The target is subunit IIA of a PTS lactose/cellobiose transporter from Traorella, part of a bacterial sugar uptake system. The site is a mostly helical surface, and the binder is a 117-residue nanobody.

Target sequence: MEDIVMICCQIISKVGEAKSLFVEAMRKARKKEYNNVNELMKKGEQRMLEGQRIHAQMLQKSASKDDNLEINLLLIHSEDQMSSVETISVIAEEYIALCKEIL

Starting binder: QVQLQESGGGLVQPGGSLRLSCAASGSIDDISVYGWYRQAPGKQRELVAAIASSGFTFYADSVKGRFTISRDNAKNTVYLQMNSLKPEDTAVYYCTAPDSDTDDEYWGQGTQVTVSS

Every structure and outcome here is a computer prediction, with nothing measured at the bench. Numbering runs sequentially along each chain rather than by an antibody scheme. Each candidate changes the best binder so far, the incumbent, and its changes are carried forward only if it wins.

## F58H and E105I

Q: Binder F58, in CDR2, rests against target V5 and E70, while E105, in CDR3, has no steady partner. How would F58H with E105I alter engagement?

A: Predicted engagement is about the same. H58 keeps target V5 and trades E70 for L74, binder K64 loses its salt bridge to target E70, and I105 finds no lasting contact.

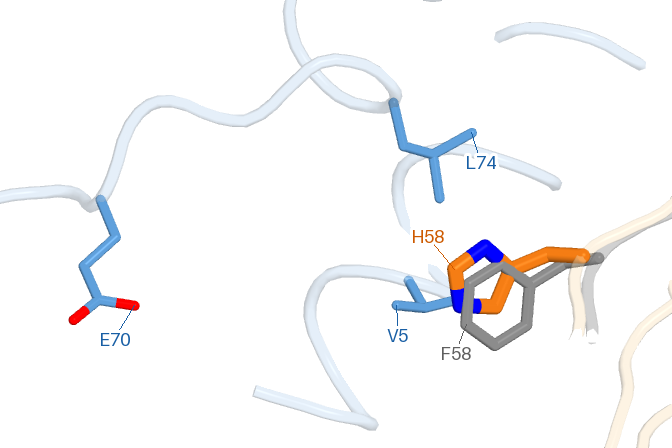
F58H is shown with the old side chain in gray, the new in orange, and target V5, E70 and L74 in blue. Throughout, dashed lines are the polar contacts of just the one model drawn; a bond that most other predictions lack is treated as absent in the text.

## V33I

Q: Binder V33, in CDR1, nestles against target M6, C9 and Q10. Would V33I be a gain or a loss?

A: A predicted loss. No reliable pose emerges, so crowding by the extra carbon is only a guess.

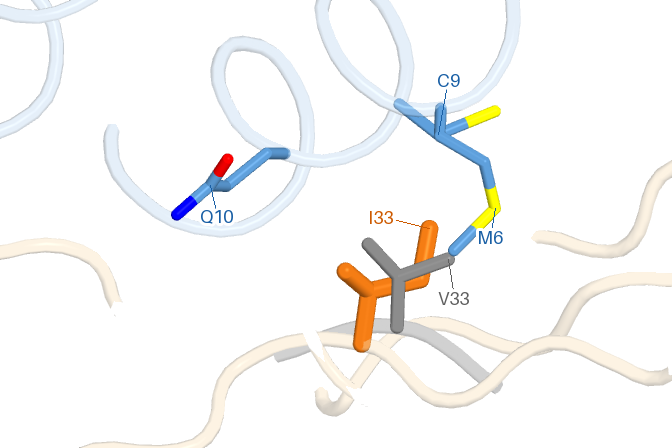
V33I appears with target M6, C9 and Q10.

## V33T and E105Y

Q: V33T changes that same valine, and E105Y the idle glutamate. Better, worse or a tie?

A: A computed tie. T33 hydrogen bonds to target S13 and the backbone of C9 and Q10, while Y105 meets target M6. Threonine's valine-like size may explain the tolerance.

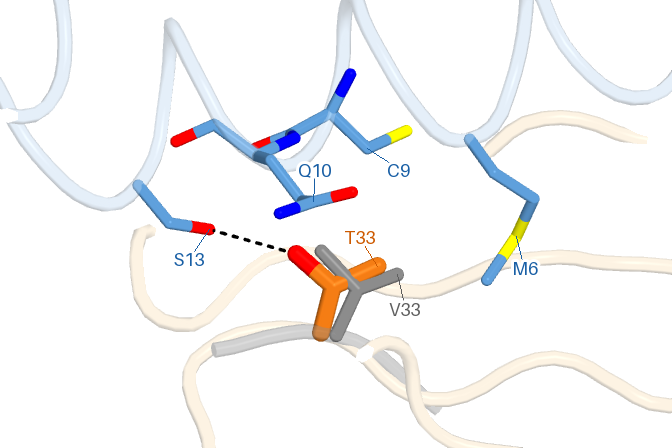
V33T appears with target M6, C9, Q10 and S13.

## Y34K and E105R

Q: Binder Y34, in CDR1, grazes target M6, and E105 remains unpaired. Do Y34K and E105R make the binder less sticky?

A: Yes, far less sticky in the prediction. Without a dependable pose, neither new positive charge can be singled out.

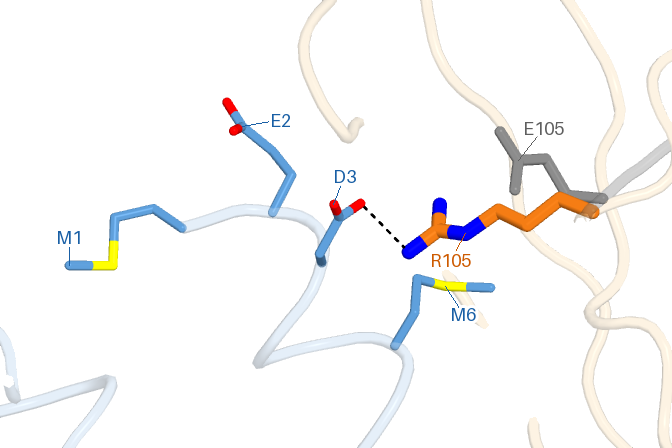
E105R appears with target M1, E2, D3 and M6.

## V33I and A52L

Q: Binder V33 lies against target M6, C9 and Q10, and A52, in CDR2, brushes target C9 and S13. Is V33I with A52L affinity-enhancing, affinity-reducing or neutral?

A: Affinity-reducing, as modelled. Both larger side chains press on target S13, and L52 also meets target C9 and I12. Binder S53 loses its hydrogen bond, hinting that the bulk disturbs the fit.

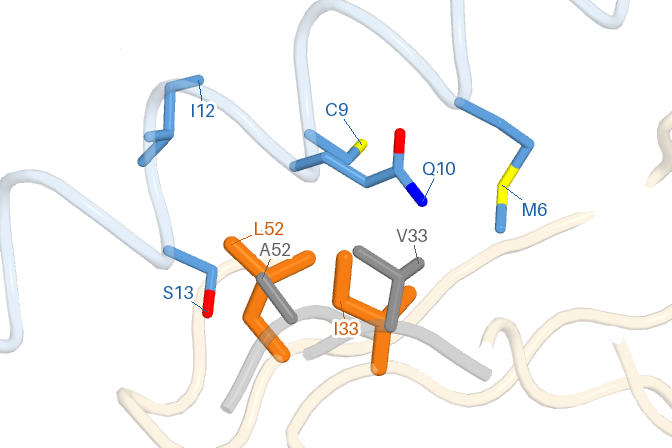
V33I and A52L appear with target M6, C9, Q10, I12 and S13.

## D30S and A97K

Q: Binder D30, in CDR1, skims target K14, while A97, in CDR3, has no stable contact. Do D30S and A97K loosen the hold?

A: No, the predicted hold is much the same. S30 grazes target E17 and K97 stays unengaged. Binder I31 gains contact with target K14, E17 and R47, perhaps offsetting binder S32's lost backbone hydrogen bond to target S13.

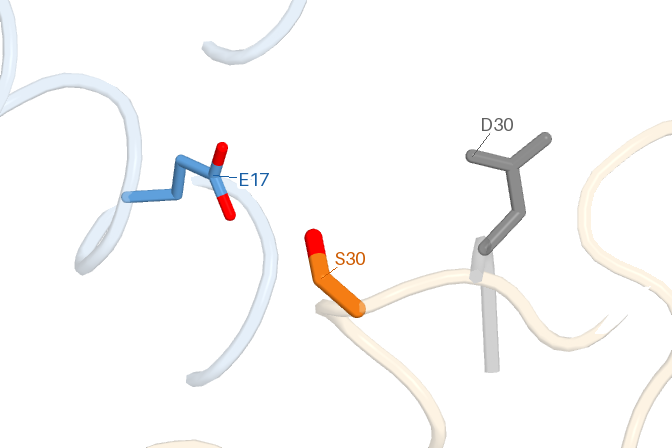
D30S appears with target E17, the old binder overlaid on the new pose.

## S53N

Q: Binder S53, in CDR2, hydrogen bonds to target S13. What does S53N do to engagement?

A: It leaves computed engagement essentially unchanged. N53 bonds to target E17 instead, apparently an even polar trade.

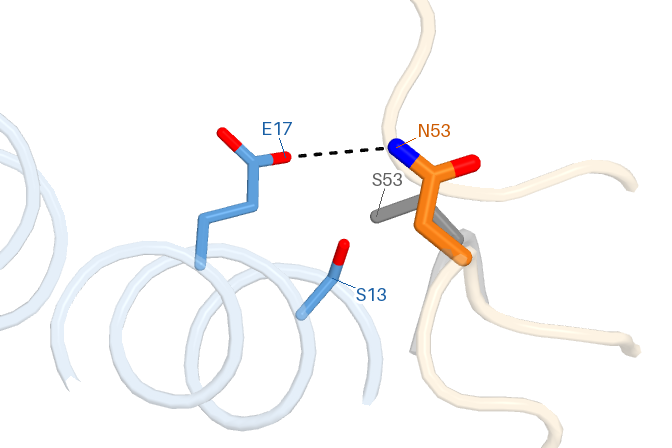
S53N appears with target S13 and E17.

## Y59L

Q: Binder Y59, in CDR2, only just reaches target E70. Is Y59L a gain or a loss?

A: Neither, by prediction. Leucine makes the same faint contact, suggesting a peripheral position.

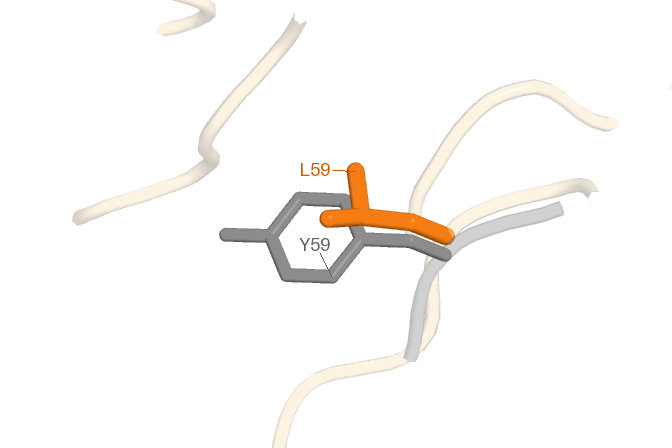
Y59L has no target residue near enough to draw.

## Y34H and Y59S

Q: Binder Y34 and Y59 lightly touch target M6 and E70, respectively. Is Y34H with Y59S better, worse or tied?

A: Tied in the model. Both contacts stay marginal, so neither tyrosine seems essential. The starting design is still the incumbent.

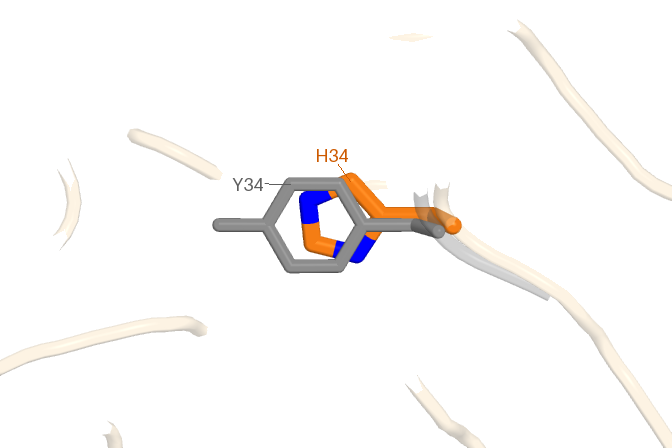
Y34H is shown with no target residue in drawing range.

## P98A

Q: Binder P98, in CDR3, leans on target Q10. Does P98A make the binder less sticky?

A: No, it is predicted to be stickier, and becomes the incumbent. A98 merely brushes target M1 and Q10, but binder S100 gains backbone hydrogen bonds to target K14 and R47, and binder D101 forms a salt bridge with that arginine. Removing proline's rigid ring probably lets the loop settle differently.

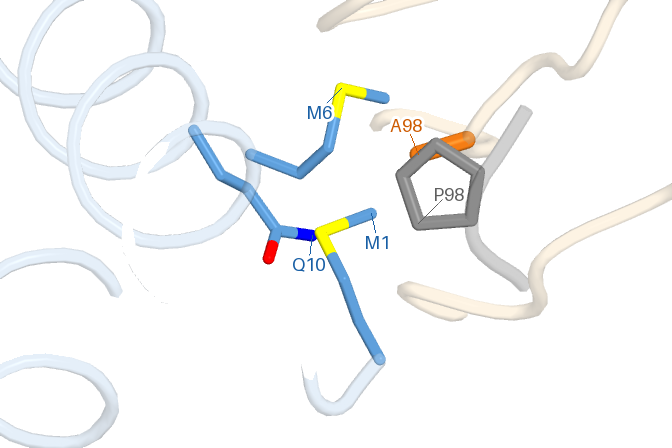
P98A appears with target M1, M6 and Q10.

## G35Q

Q: Binder G35, in CDR1, scarcely contacts target M6. Does G35Q enhance affinity, reduce it or leave it alone?

A: It sharply reduces predicted affinity. Q35 settles against target M6, but hydrogen bonds from binder Y37 to target D3 and binder D103 to target Q10 disappear. Fitting a side chain here may displace its neighbors.

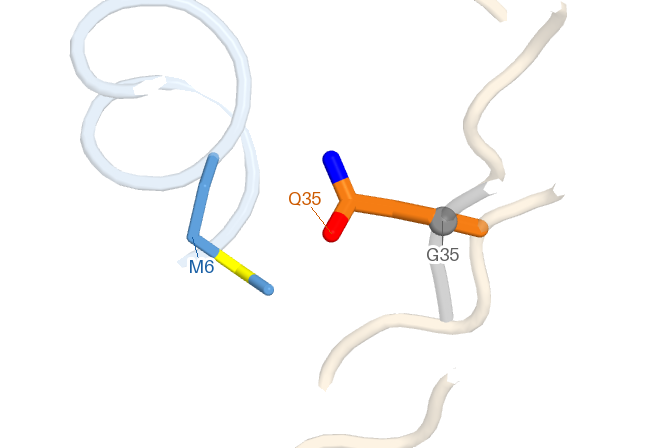
G35Q appears with target M6.

## S32A and E105R

Q: Binder S32, in CDR1, makes a backbone hydrogen bond to target S13, and E105 now rests on target M1. Do S32A and E105R weaken the hold?

A: No, the modelled hold is about equal. A32 keeps the backbone bond, which needs no hydroxyl, and R105 lies against target M6 without a charged partner.

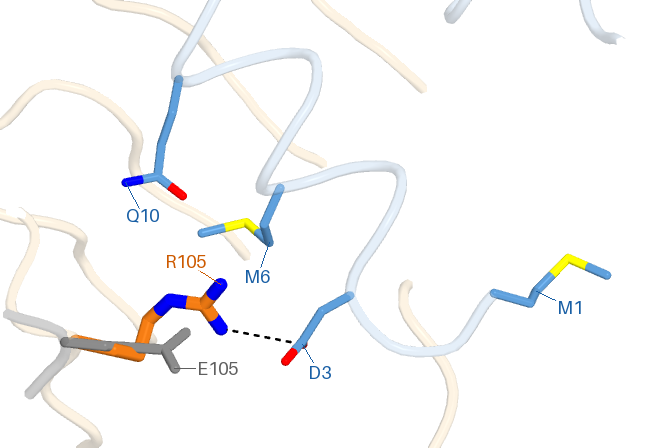
E105R appears with target M1, D3, M6 and Q10.

## G35Q and S54D

Q: Binder G35 grazes target M6, and S54, in CDR2, skims target I12 and S13. How would G35Q with S54D affect engagement?

A: The pair strengthens predicted engagement and joins the incumbent. The pose shifts: D54 touches target I12 and hydrogen bonds to target H77, while Q35 bonds to target D3. Since G35Q alone does badly, S54D makes the difference here, perhaps because its carboxylate anchors a pose with room for glutamine. S54D by itself is untested.

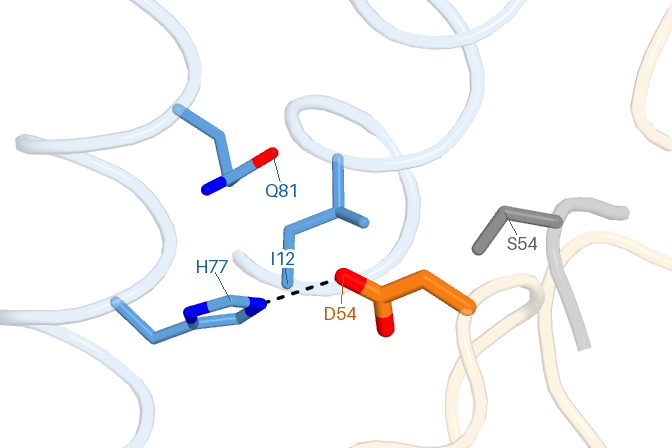
S54D appears with target I12, H77 and Q81.

## A52V

Q: Binder A52 now sits against target C9 and I12. Would A52V be a gain or a loss?

A: A large predicted loss, with no trustworthy pose. Alanine probably fills the available space already.

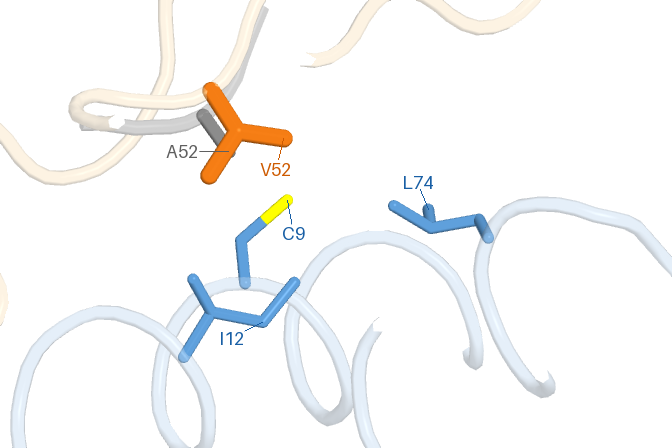
A52V appears with target C9, I12 and L74.

## S32A and E105R, revisited

Q: In this incumbent, binder S32 brushes target C9 and S13, and E105 leans on target M6. Is S32A with E105R better, worse or a tie?

A: Better by prediction, and both changes are kept. A32 meets target Q10, R105 forms a salt bridge with target D3, and binder D101 pairs with target K14. Neither change is isolated, but their earlier tie suggests that the benefit depends on the shifted pose.

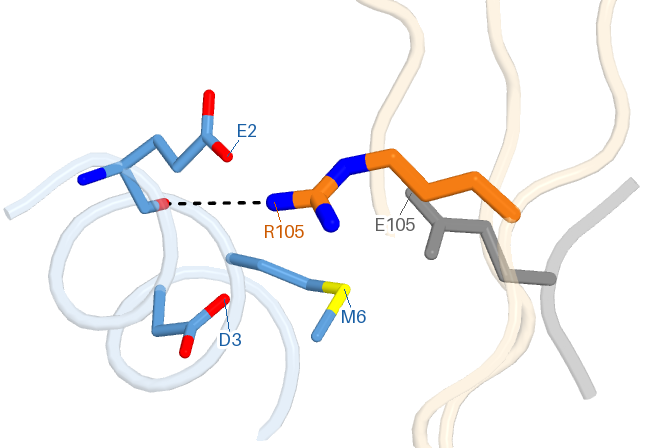
E105R appears with target E2, D3 and M6.

## F56M and R105Q

Q: Binder F56, in CDR2, covers target L73, L74 and H77, while R105 pairs with target D3. Is the binder less sticky with F56M and R105Q?

A: Yes, it is expected to be less sticky. M56 keeps the same partners, Q105 swaps the salt bridge for contact with target M6, and binder F58 leaves target L74. The missing ring, the missing charge or both could be responsible.

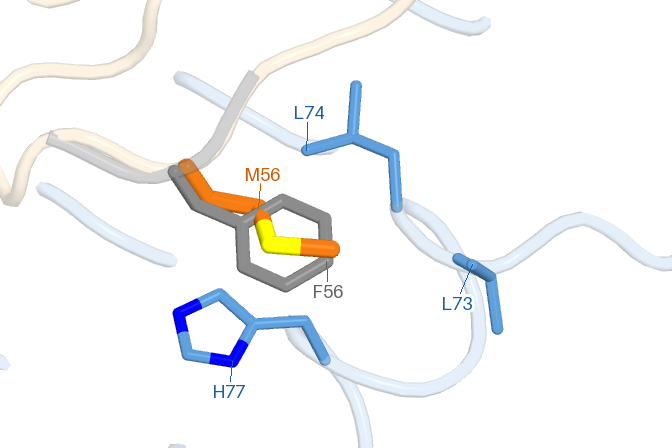
F56M appears with target L73, L74 and H77.

## S53L

Q: Binder S53 now only skims target I12 and S13. Is S53L enhancing, reducing or neutral for affinity?

A: Strongly reducing, as computed. L53 presses on target S13, and binder V33 loses target M6. Given asparagine's tie in the earlier pose, this spot may tolerate polar groups better than greasy bulk.

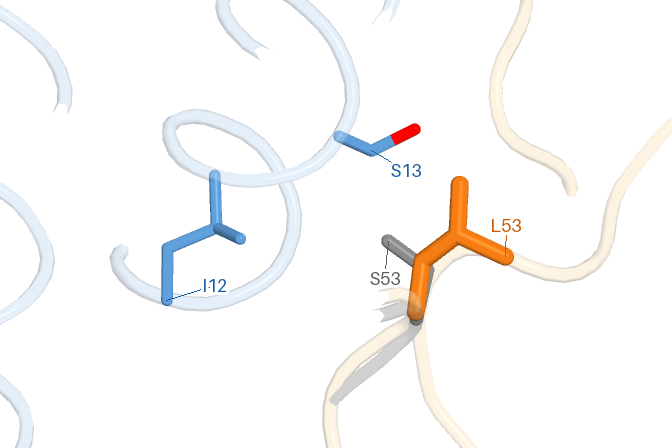
S53L appears with target I12 and S13.

## Q35G and R105Q

Q: Binder Q35 lightly touches target E2, V5 and M6, and R105 bridges to target D3. Do Q35G and R105Q reduce the hold?

A: Yes, the predicted hold drops steeply. G35 has no steady contact, Q105 grazes target M6, and the pose shifts, moving binder F58 from target L74 to E70 and I71. Q35 may help maintain the pose, though the lost salt bridge clouds that inference.

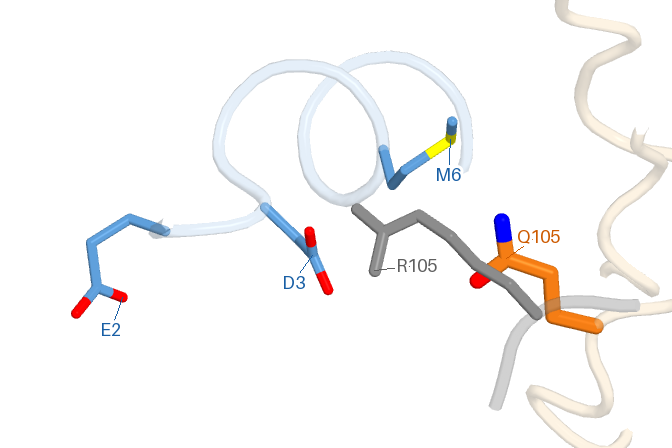
R105Q appears with target E2, D3 and M6.

## S53A and D54E

Q: Binder S53 brushes target I12 and S13, while D54 touches target I12 and bonds to H77. How would S53A with D54E alter engagement?

A: It greatly weakens modelled engagement. A53 makes no stable contact, and E54 keeps target I12 but loses the bond to H77. Glutamate may be too long for that geometry, although S53A could contribute.

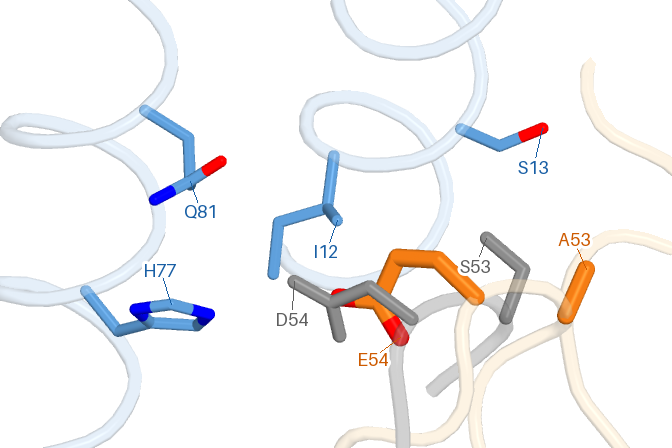
D54E and S53A appear with target I12, S13, H77 and Q81.

## What this target wants

The best design carries S32A, G35Q, S54D, P98A and E105R. It is predicted to bind far better than the start, with a confidently modelled interface.

Final binder: QVQLQESGGGLVQPGGSLRLSCAASGSIDDIAVYQWYRQAPGKQRELVAAIASDGFTFYADSVKGRFTISRDNAKNTVYLQMNSLKPEDTAVYYCTAADSDTDDRYWGQGTQVTVSS

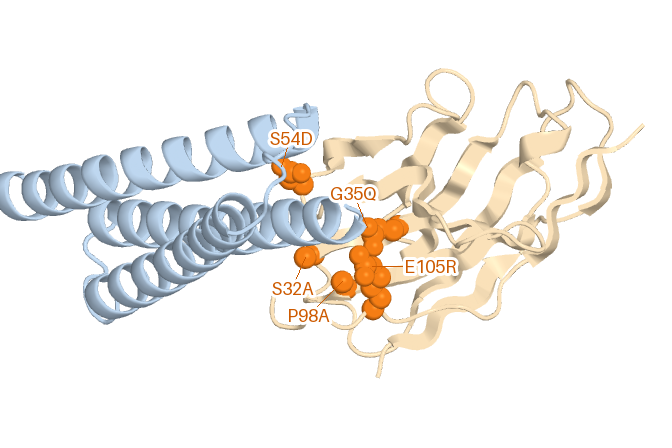
The final complex shows the target in pale blue and the binder in pale orange, with changed side chains as orange spheres.

The predictions favor compact side chains against the target helix bearing M6, C9 and Q10: alanine at binder positions 32, 52 and 98, and something valine-sized at 33. Beside them, the binder's aromatic F56 and F58 cover target V5, L73, L74 and H77, helped by framework L47 on target V5.

Around that core, they favor well-placed polar groups: binder D54 at target H77, Y37 at target E2, D101 at target K14 and R105 at target D3, plus CDR3 backbone bonds to target Q10. Binder Q35 is favored only alongside D54.

They argue against extra hydrophobic bulk at binder positions 33, 52 and 53, and against proline at 98. Paired changes that give up the bond to target H77 or the salt bridge to target D3 also fare poorly. A change that ties or loses in one pose can still be favored in another.